# Nanobody mutants against an Actinomycetes ester cyclase

The starting design is a 114-residue nanobody (VHH) modeled against an ester cyclase from Actinomycetes, possibly a single domain of that protein.

Target sequence: MAELSDEGSKLVRTYYEQFLTAPGDLRIADEILAPDVVFDNPISPDGIHGLPAYKEFALRWYGGFPDRVFTIDELLEQEDKVAASFTITGTHRGVFMGAAPTGERITVRGMNIFRIEEGRIKEVHAFFDPRQLLGPLGLGA

Starting nanobody: QVQLQESGGGLVQAGGSLRLSCAASGSDISDDQAGWYRQAPGKQREFVAISYKDITNYAGSVKGRFTISRDNAKNTVYLQMNSLEPEDTAVYYCNVVVNAKQYWGQGTQVTVSA

Backbone model:
């Protein structure tokens, strides 16, 4: 029986639930991300390229929002792509993008499109309103 | 499963130092993410330090003063805390993540007096 694999969906669930949601697990990045993974997103103008940079990106979230939760709201898979809408919640308790902890809560809604290649996440394309993240922290978009 | 036991907490004057230890049993944690978190009364638990392979990272408030390290032969993670300030007063918790499951110790109290 031929059907769409849920392999990509499992990778993406692991990405949100084990890699990004608190406390996070950096070993997951080694297991699910391609060594040459590319991540474009509204708050990183040059993008994030490769595993070391991706882990550095994750560490900013780990430090800034120790109680963070990345919730999948909807998840759709077709061929080598997974689309996931998400909600991020957390409390600003550490330095994040230069901002000292404010104690403010964030709620960020958006979506990612993932491309899967050879059993790993190769590309992540994020779409969210950066004001939802930066506004509560007192930062400009 | 993994059991964690913190030790080394206590009362210290501002400017002093303490070394916390987190001894793990039940599994070898050498290749697993380990970290330290702290919780002051009436506040939420906050990140202090993380170690994974050759990566270490610190909360901004402790960077330069605290050092996370390991002794893999003893299956133990350390937090060296120097130049302590009253704001560092908290219960400190060790955390280890094994196969995406988190394990926590019971915590050790650190109290820094002015």
């Amino acid at each position: 029986m031929a059907e769409l694999s849920d392999e990509g969906s499992k990778l993406v669930r692991t990405y949100y639930e084990q890699f990004l949601t608190a406390p996070g697990d950096l070993r997951i990045a080694d297991e699910i991300l391609a060594p040459d993974v590319v991540f474009d997103n509204p708050i990183s103008p040059d993008g994030i390229h490769g595993l070391p940079a991706y882990k550095e990106f994750a560490l900013r979230w780990y430090g800034g929002f120790p109680d963070r939760v990345f919730t999948i709201d909807e998840l759709l898979e077709q061929e080598d792509k997974v689309a996931a809408s998400f909600t991020i919640t957390g409390t600003h308790r550490g330095v994040f993008m230069g901002a000292a902890p404010t104690g403010e809560r964030i709620t960020v809604r958006g979506m990612n499109i993932f491309r899967i290649e050879e059993g790993r996440i190769k590309e992540v394309h994020a779409f969210f309103d950066p004001r939802q993240l930066l506004g509560p922290l007192g930062l400009g978009a | 499963q993994v059991q964690l036991q913190e030790s080394g907490g206590g009362l210290v004057q501002a400017g002093g130092s303490l070394r916390l230890s987190c001894a793990a049993s039940g599994s070898d944690i050498s290749d697993d993410q380990a970290g330290w978190y702290r919780q002051a009364p009436g506040k939420q638990r906050e990140f202090v330090a993380i170690s994974y392979k050759d990566i270490t990272n610190y909360a901004g408030s402790v960077k330069g003063r605290f050092t996370i390290s390991r002794d893999n032969a003893k299956n133990t993670v350390y937090l060296q805390m120097n130049s302590l300030e009253p704001e560092d007063t908290a219960v400190y918790y060790c955390n280890v993540v094994v196969n995406a499951k988190q394990y926590w110790g019971q915590g050790t109290q650190v109290t820094v007096s002015a």

Numbering is sequential along each chain, with no antibody scheme applied. The nanobody's CDR1 and CDR3 meet the target's P23–D25 loop and nearby helical residues. CDR2 lies against target L26, R27, D30, K55, L59 and Y62, while framework F47 covers target G63 and P66. All structures and binding effects here are computed, and none has been tested experimentally.

Each mutant is built on the baseline, the best design up to that point. Mutations always refer to the nanobody.

Mutant 1. Q102Y changes a CDR3 glutamine that rests on target P23. This mutant should bind much less avidly than the baseline. It has no reliable pose, so its contacts are unknown. Aromatic rings often stack well on proline, but tyrosine may be too bulky beside this loop.

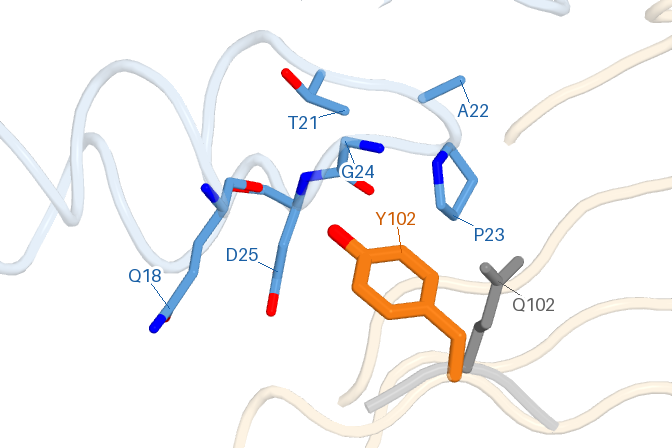
Q102Y overlaid on the baseline pose near target P23 and G24, with the old side chain gray, the new one orange and target residues blue. Only one of the repeated predictions is pictured each time, with dashes for its possible hydrogen bonds; the description keeps to bonds found in a majority of the models.

Mutant 2. A100N replaces a CDR3 alanine that touches target Q18 and hydrogen-bonds through its backbone to target D25. The mutation sharply lowers predicted affinity, and the model cannot place the nanobody with confidence. An amide branching so near the backbone may fit poorly between these residues.

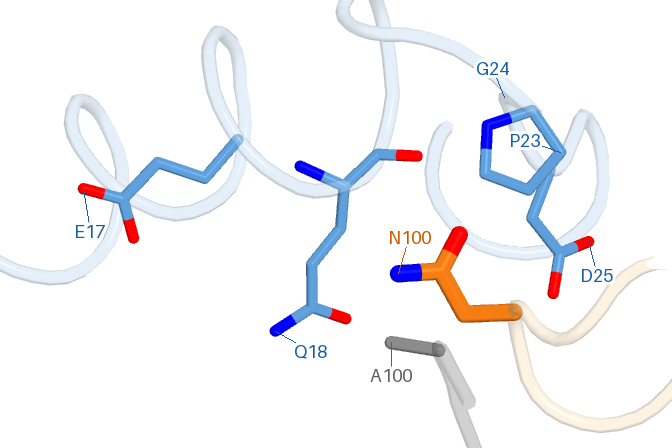
A100N with target Q18, D25 and their neighbors.

Mutant 3. A100S alters the same alanine beside target Q18 and D25. The modeled association seems to improve. Serine hydrogen-bonds to Q18, although the backbone bond to D25 is no longer seen. Its hydroxyl probably supplies a polar partner with little added bulk. A100S joins the baseline.

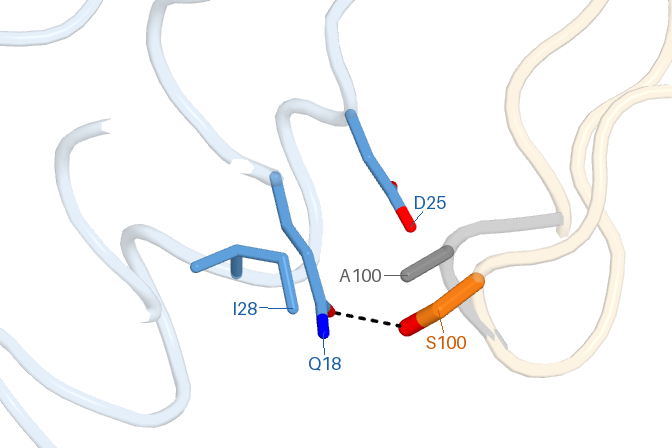
A100S with target Q18, D25 and I28.

Mutant 4. Y52W+K53E changes two CDR2 residues. Y52 lies against target L26 and R27 and hydrogen-bonds to target D30, with which K53 forms a salt bridge. With both mutations in place, predicted binding falls steeply and no dependable pose emerges. Tryptophan lacks the hydroxyl and glutamate would repel D30, so either could be responsible.

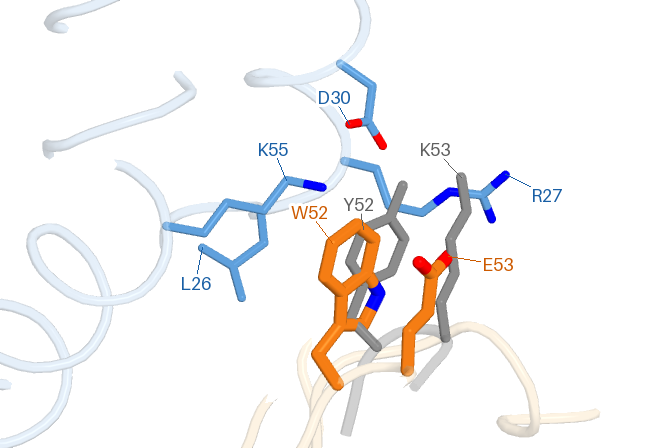
Y52W+K53E with target L26, R27, D30 and K55.

Mutant 5. Q33H replaces a CDR1 glutamine that hydrogen-bonds to the backbone of target G24 and L26. The mutant is expected to bind far less avidly than the baseline, and its placement is uncertain. A rigid imidazole probably cannot match the reach and geometry of the amide.

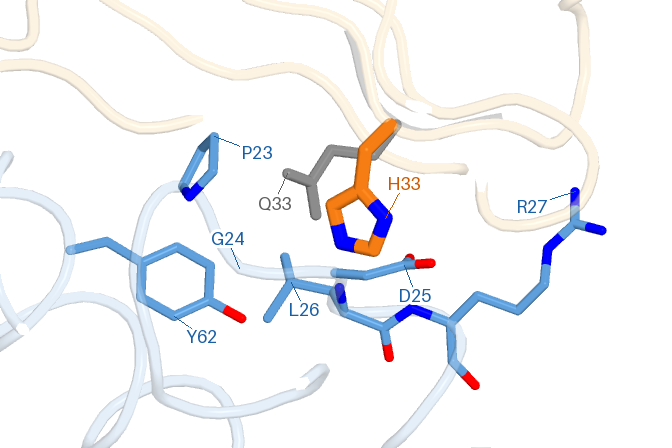
Q33H overlaid on the baseline pose near target G24 and L26.

Mutant 6. D32M substitutes the CDR1 aspartate that forms a salt bridge with target R27. Relative to the baseline, it lowers predicted affinity. No trustworthy pose is available, but the likely cost is the charge pair, which neutral methionine cannot form.

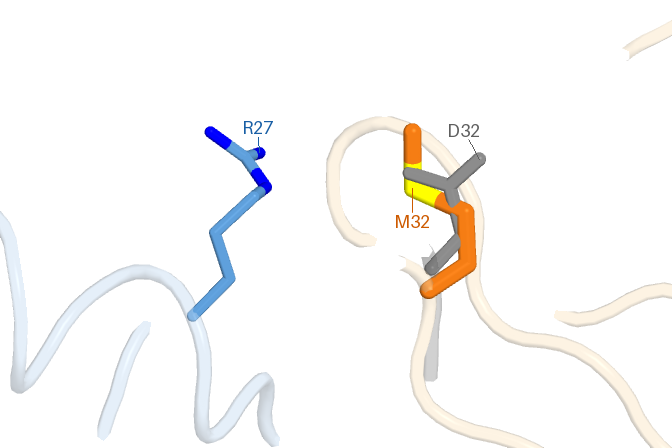
D32M with target R27.

Mutant 7. Y52L changes only the tyrosine that contacts target L26, R27 and D30. The computed association seems to deteriorate badly, leaving the pose unresolved. Leucine is hydrophobic but has neither the flat ring nor the hydroxyl, which suggests that hydrophobicity alone is not enough here.

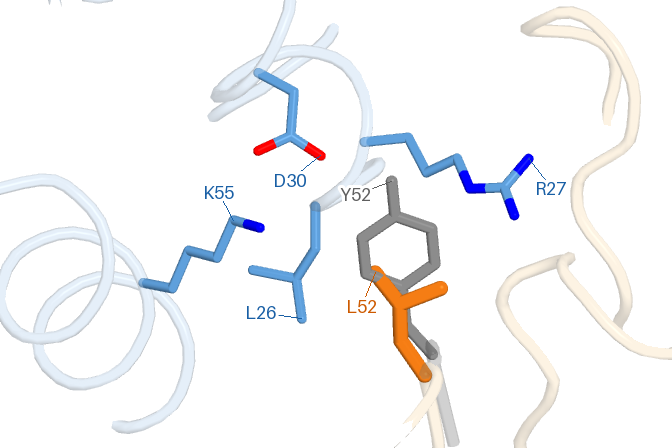
Y52L with target L26, R27, D30 and K55.

Mutant 8. D31N alters a CDR1 aspartate whose backbone hydrogen-bonds to target R27. Predicted binding stays about level. Asparagine keeps that bond, and nanobody N57 gains one to the backbone of target L59. A main-chain contact plausibly explains why the charge matters little. The baseline retains D31.

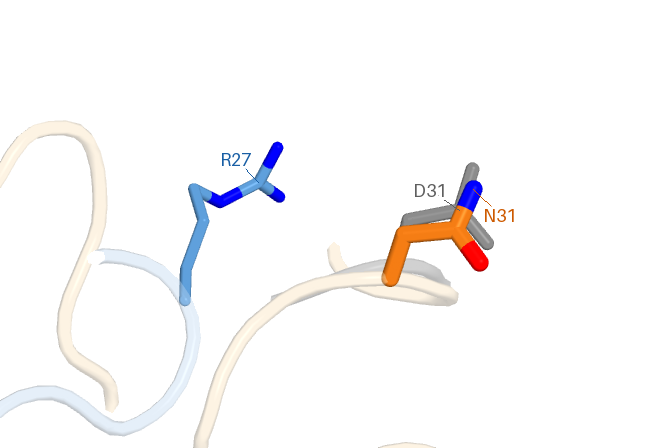
D31N with target R27.

Mutant 9. S100D replaces the serine that hydrogen-bonds to target Q18. This mutant should bind much less avidly than the baseline, and it has no convincing pose. Aspartate shares asparagine's shape and adds negative charge near target D25 and E31, so both fit and repulsion may count against it.

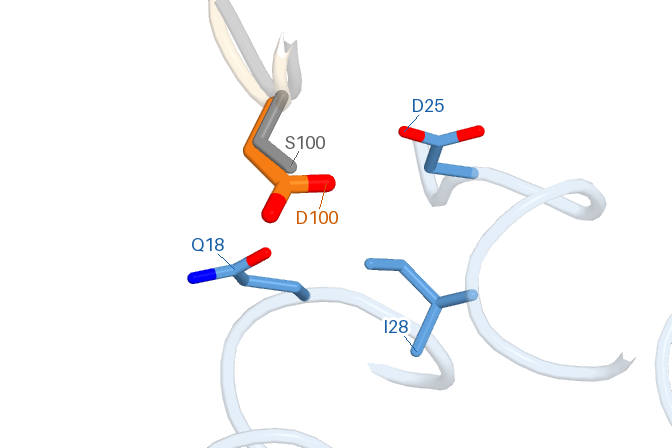
S100D overlaid on the baseline pose near target Q18, D25 and I28.

Mutant 10. D32G+Y52Q changes the salt-bridge partner of target R27 and the tyrosine beside target L26, R27 and D30. The pair greatly lowers predicted affinity, and the model settles on no firm arrangement. Losing either the charge or the ring could account for this, as both positions have already proved sensitive.

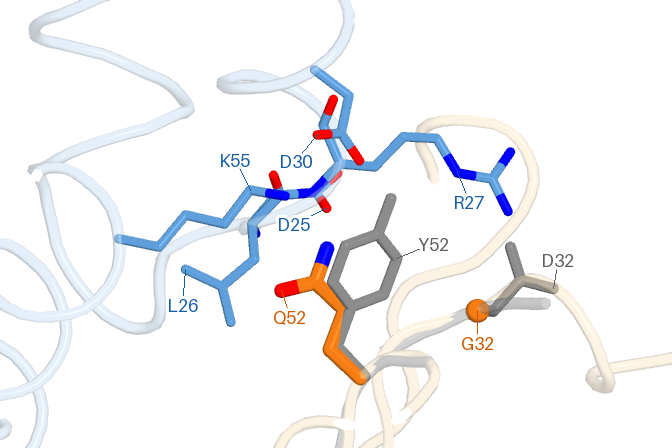
D32G+Y52Q overlaid on the baseline pose near target L26, R27 and D30.

Mutant 11. Q33K replaces the glutamine bonded to the backbone of target G24 and L26. The modeled association seems to deteriorate severely, with no reliable pose. Lysine can only donate hydrogen bonds, whereas glutamine also accepts them. Together with Q33H, this suggests that the site needs the amide's particular shape and bonding pattern.

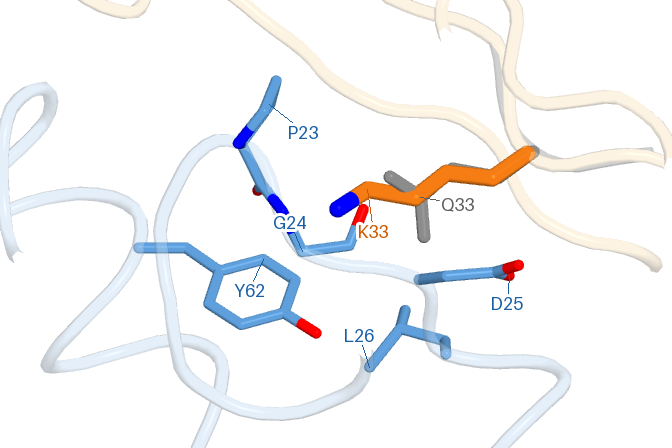
Q33K overlaid on the baseline pose near target G24, L26 and Y62.

Mutant 12. D32Y+S100R changes the aspartate paired with target R27 and the serine bonded to target Q18. Predicted binding falls a long way, and the nanobody's position is uncertain. Loss of the salt bridge is a plausible cause, given D32M, but this mutant cannot show what arginine does by itself.

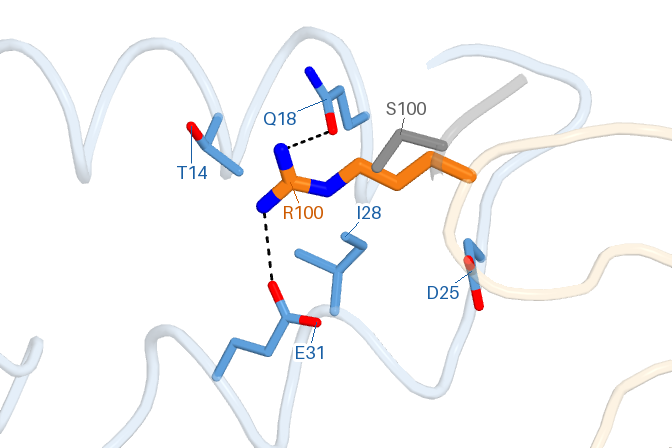
S100R with target Q18, D25, I28 and E31.

Mutant 13. N57Y replaces a CDR2 asparagine that touches target L59. The mutant should bind far more avidly than the baseline. Tyrosine contacts the same leucine, and its broad ring probably buries more of that exposed hydrophobic side chain than a small polar amide can. N57Y is carried forward.

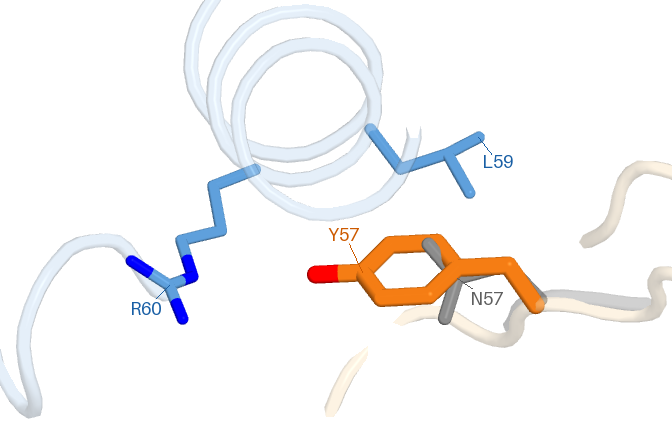
N57Y with target L59 and R60.

Mutant 14. D32Y+Y57S changes the partners of target R27 and L59 together. The pair markedly lowers predicted affinity. Y32 leans on R27 without a salt bridge, and S57 still touches L59. Elsewhere, nanobody S100 gains packing against target Q18, while framework E46 loses a salt bridge with target R93. The missing charge at 32 and the smaller side chain at 57 may both contribute.

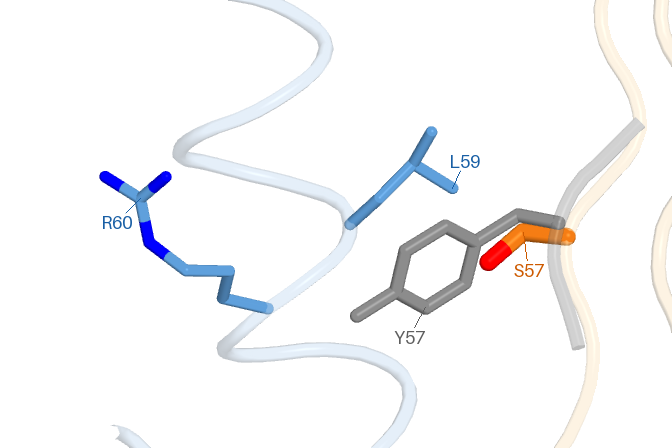
Y57S with target L59 and R60.

Mutant 15. V98I+S100R changes two CDR3 residues. V98 has no persistent target contact, and S100 hydrogen-bonds to target Q18. The modeled association seems to improve. I98 also makes no lasting contact, while R100 gives up the Q18 bond, lies along target I28 and forms a salt bridge with target E31. Arginine's long, flexible chain may reach partners that shorter residues cannot, though an indirect effect of V98I is not excluded. Both mutations are kept.

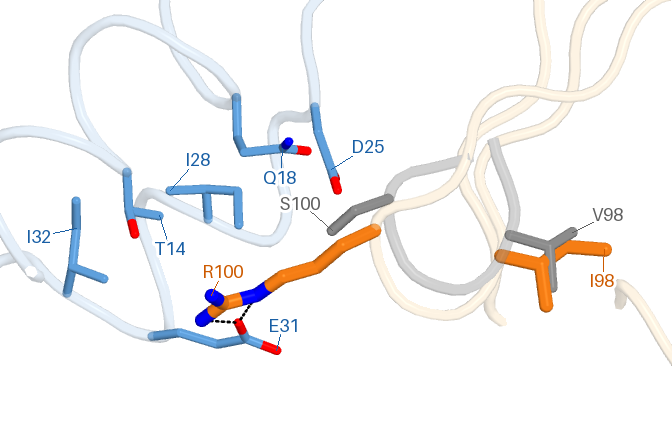
V98I+S100R with target Q18, I28, E31 and their neighbors.

The best design is mutant 15, which differs from the start by N57Y+V98I+A100R. It is predicted to bind far better than the starting nanobody, and its interface is modeled with confidence.

Final nanobody: QVQLQESGGGLVQAGGSLRLSCAASGSDISDDQAGWYRQAPGKQREFVAISYKDITYYAGSVKGRFTISRDNAKNTVYLQMNSLEPEDTAVYYCNVVINRKQYWGQGTQVTVSA

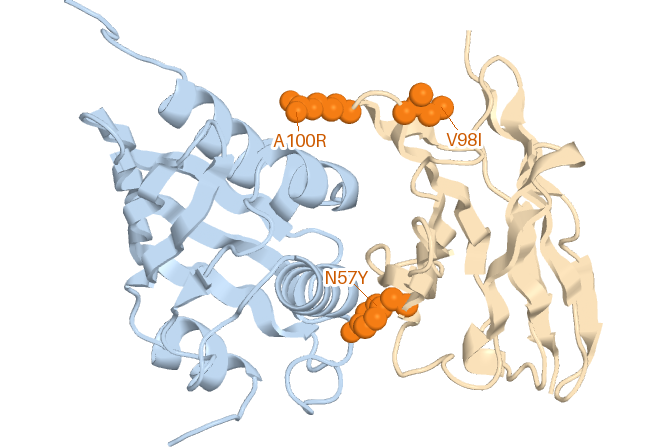
The final complex, with the target pale blue, the nanobody pale orange and side chains that differ from the start as orange spheres.

Against this target, the predictions favor a polar core around target G24–D30. It calls for an acid at nanobody position 32 facing R27, glutamine at 33 for the G24 and L26 backbone, and tyrosine at 52 to cover L26 and R27 while bonding to D30. K53 complements D30, although it is never varied alone. Position 31 binds through its backbone and accepts either aspartate or asparagine.

Around that core, the models favor an aromatic ring at 57 over target L59, the source of the largest predicted gain. Position 100 suits serine for target Q18 or, alongside I98, arginine reaching target I28 and E31. Glutamine at 102 suits the target's P23–G24 loop. The framework contributes too, with F47 on target G63 and P66, W104 on P23 and E46 paired with R93, but these positions are not varied.

The predictions argue against removing the charge at 32, replacing Q33 or Y52, placing asparagine or aspartate at 100, and putting tyrosine at 102.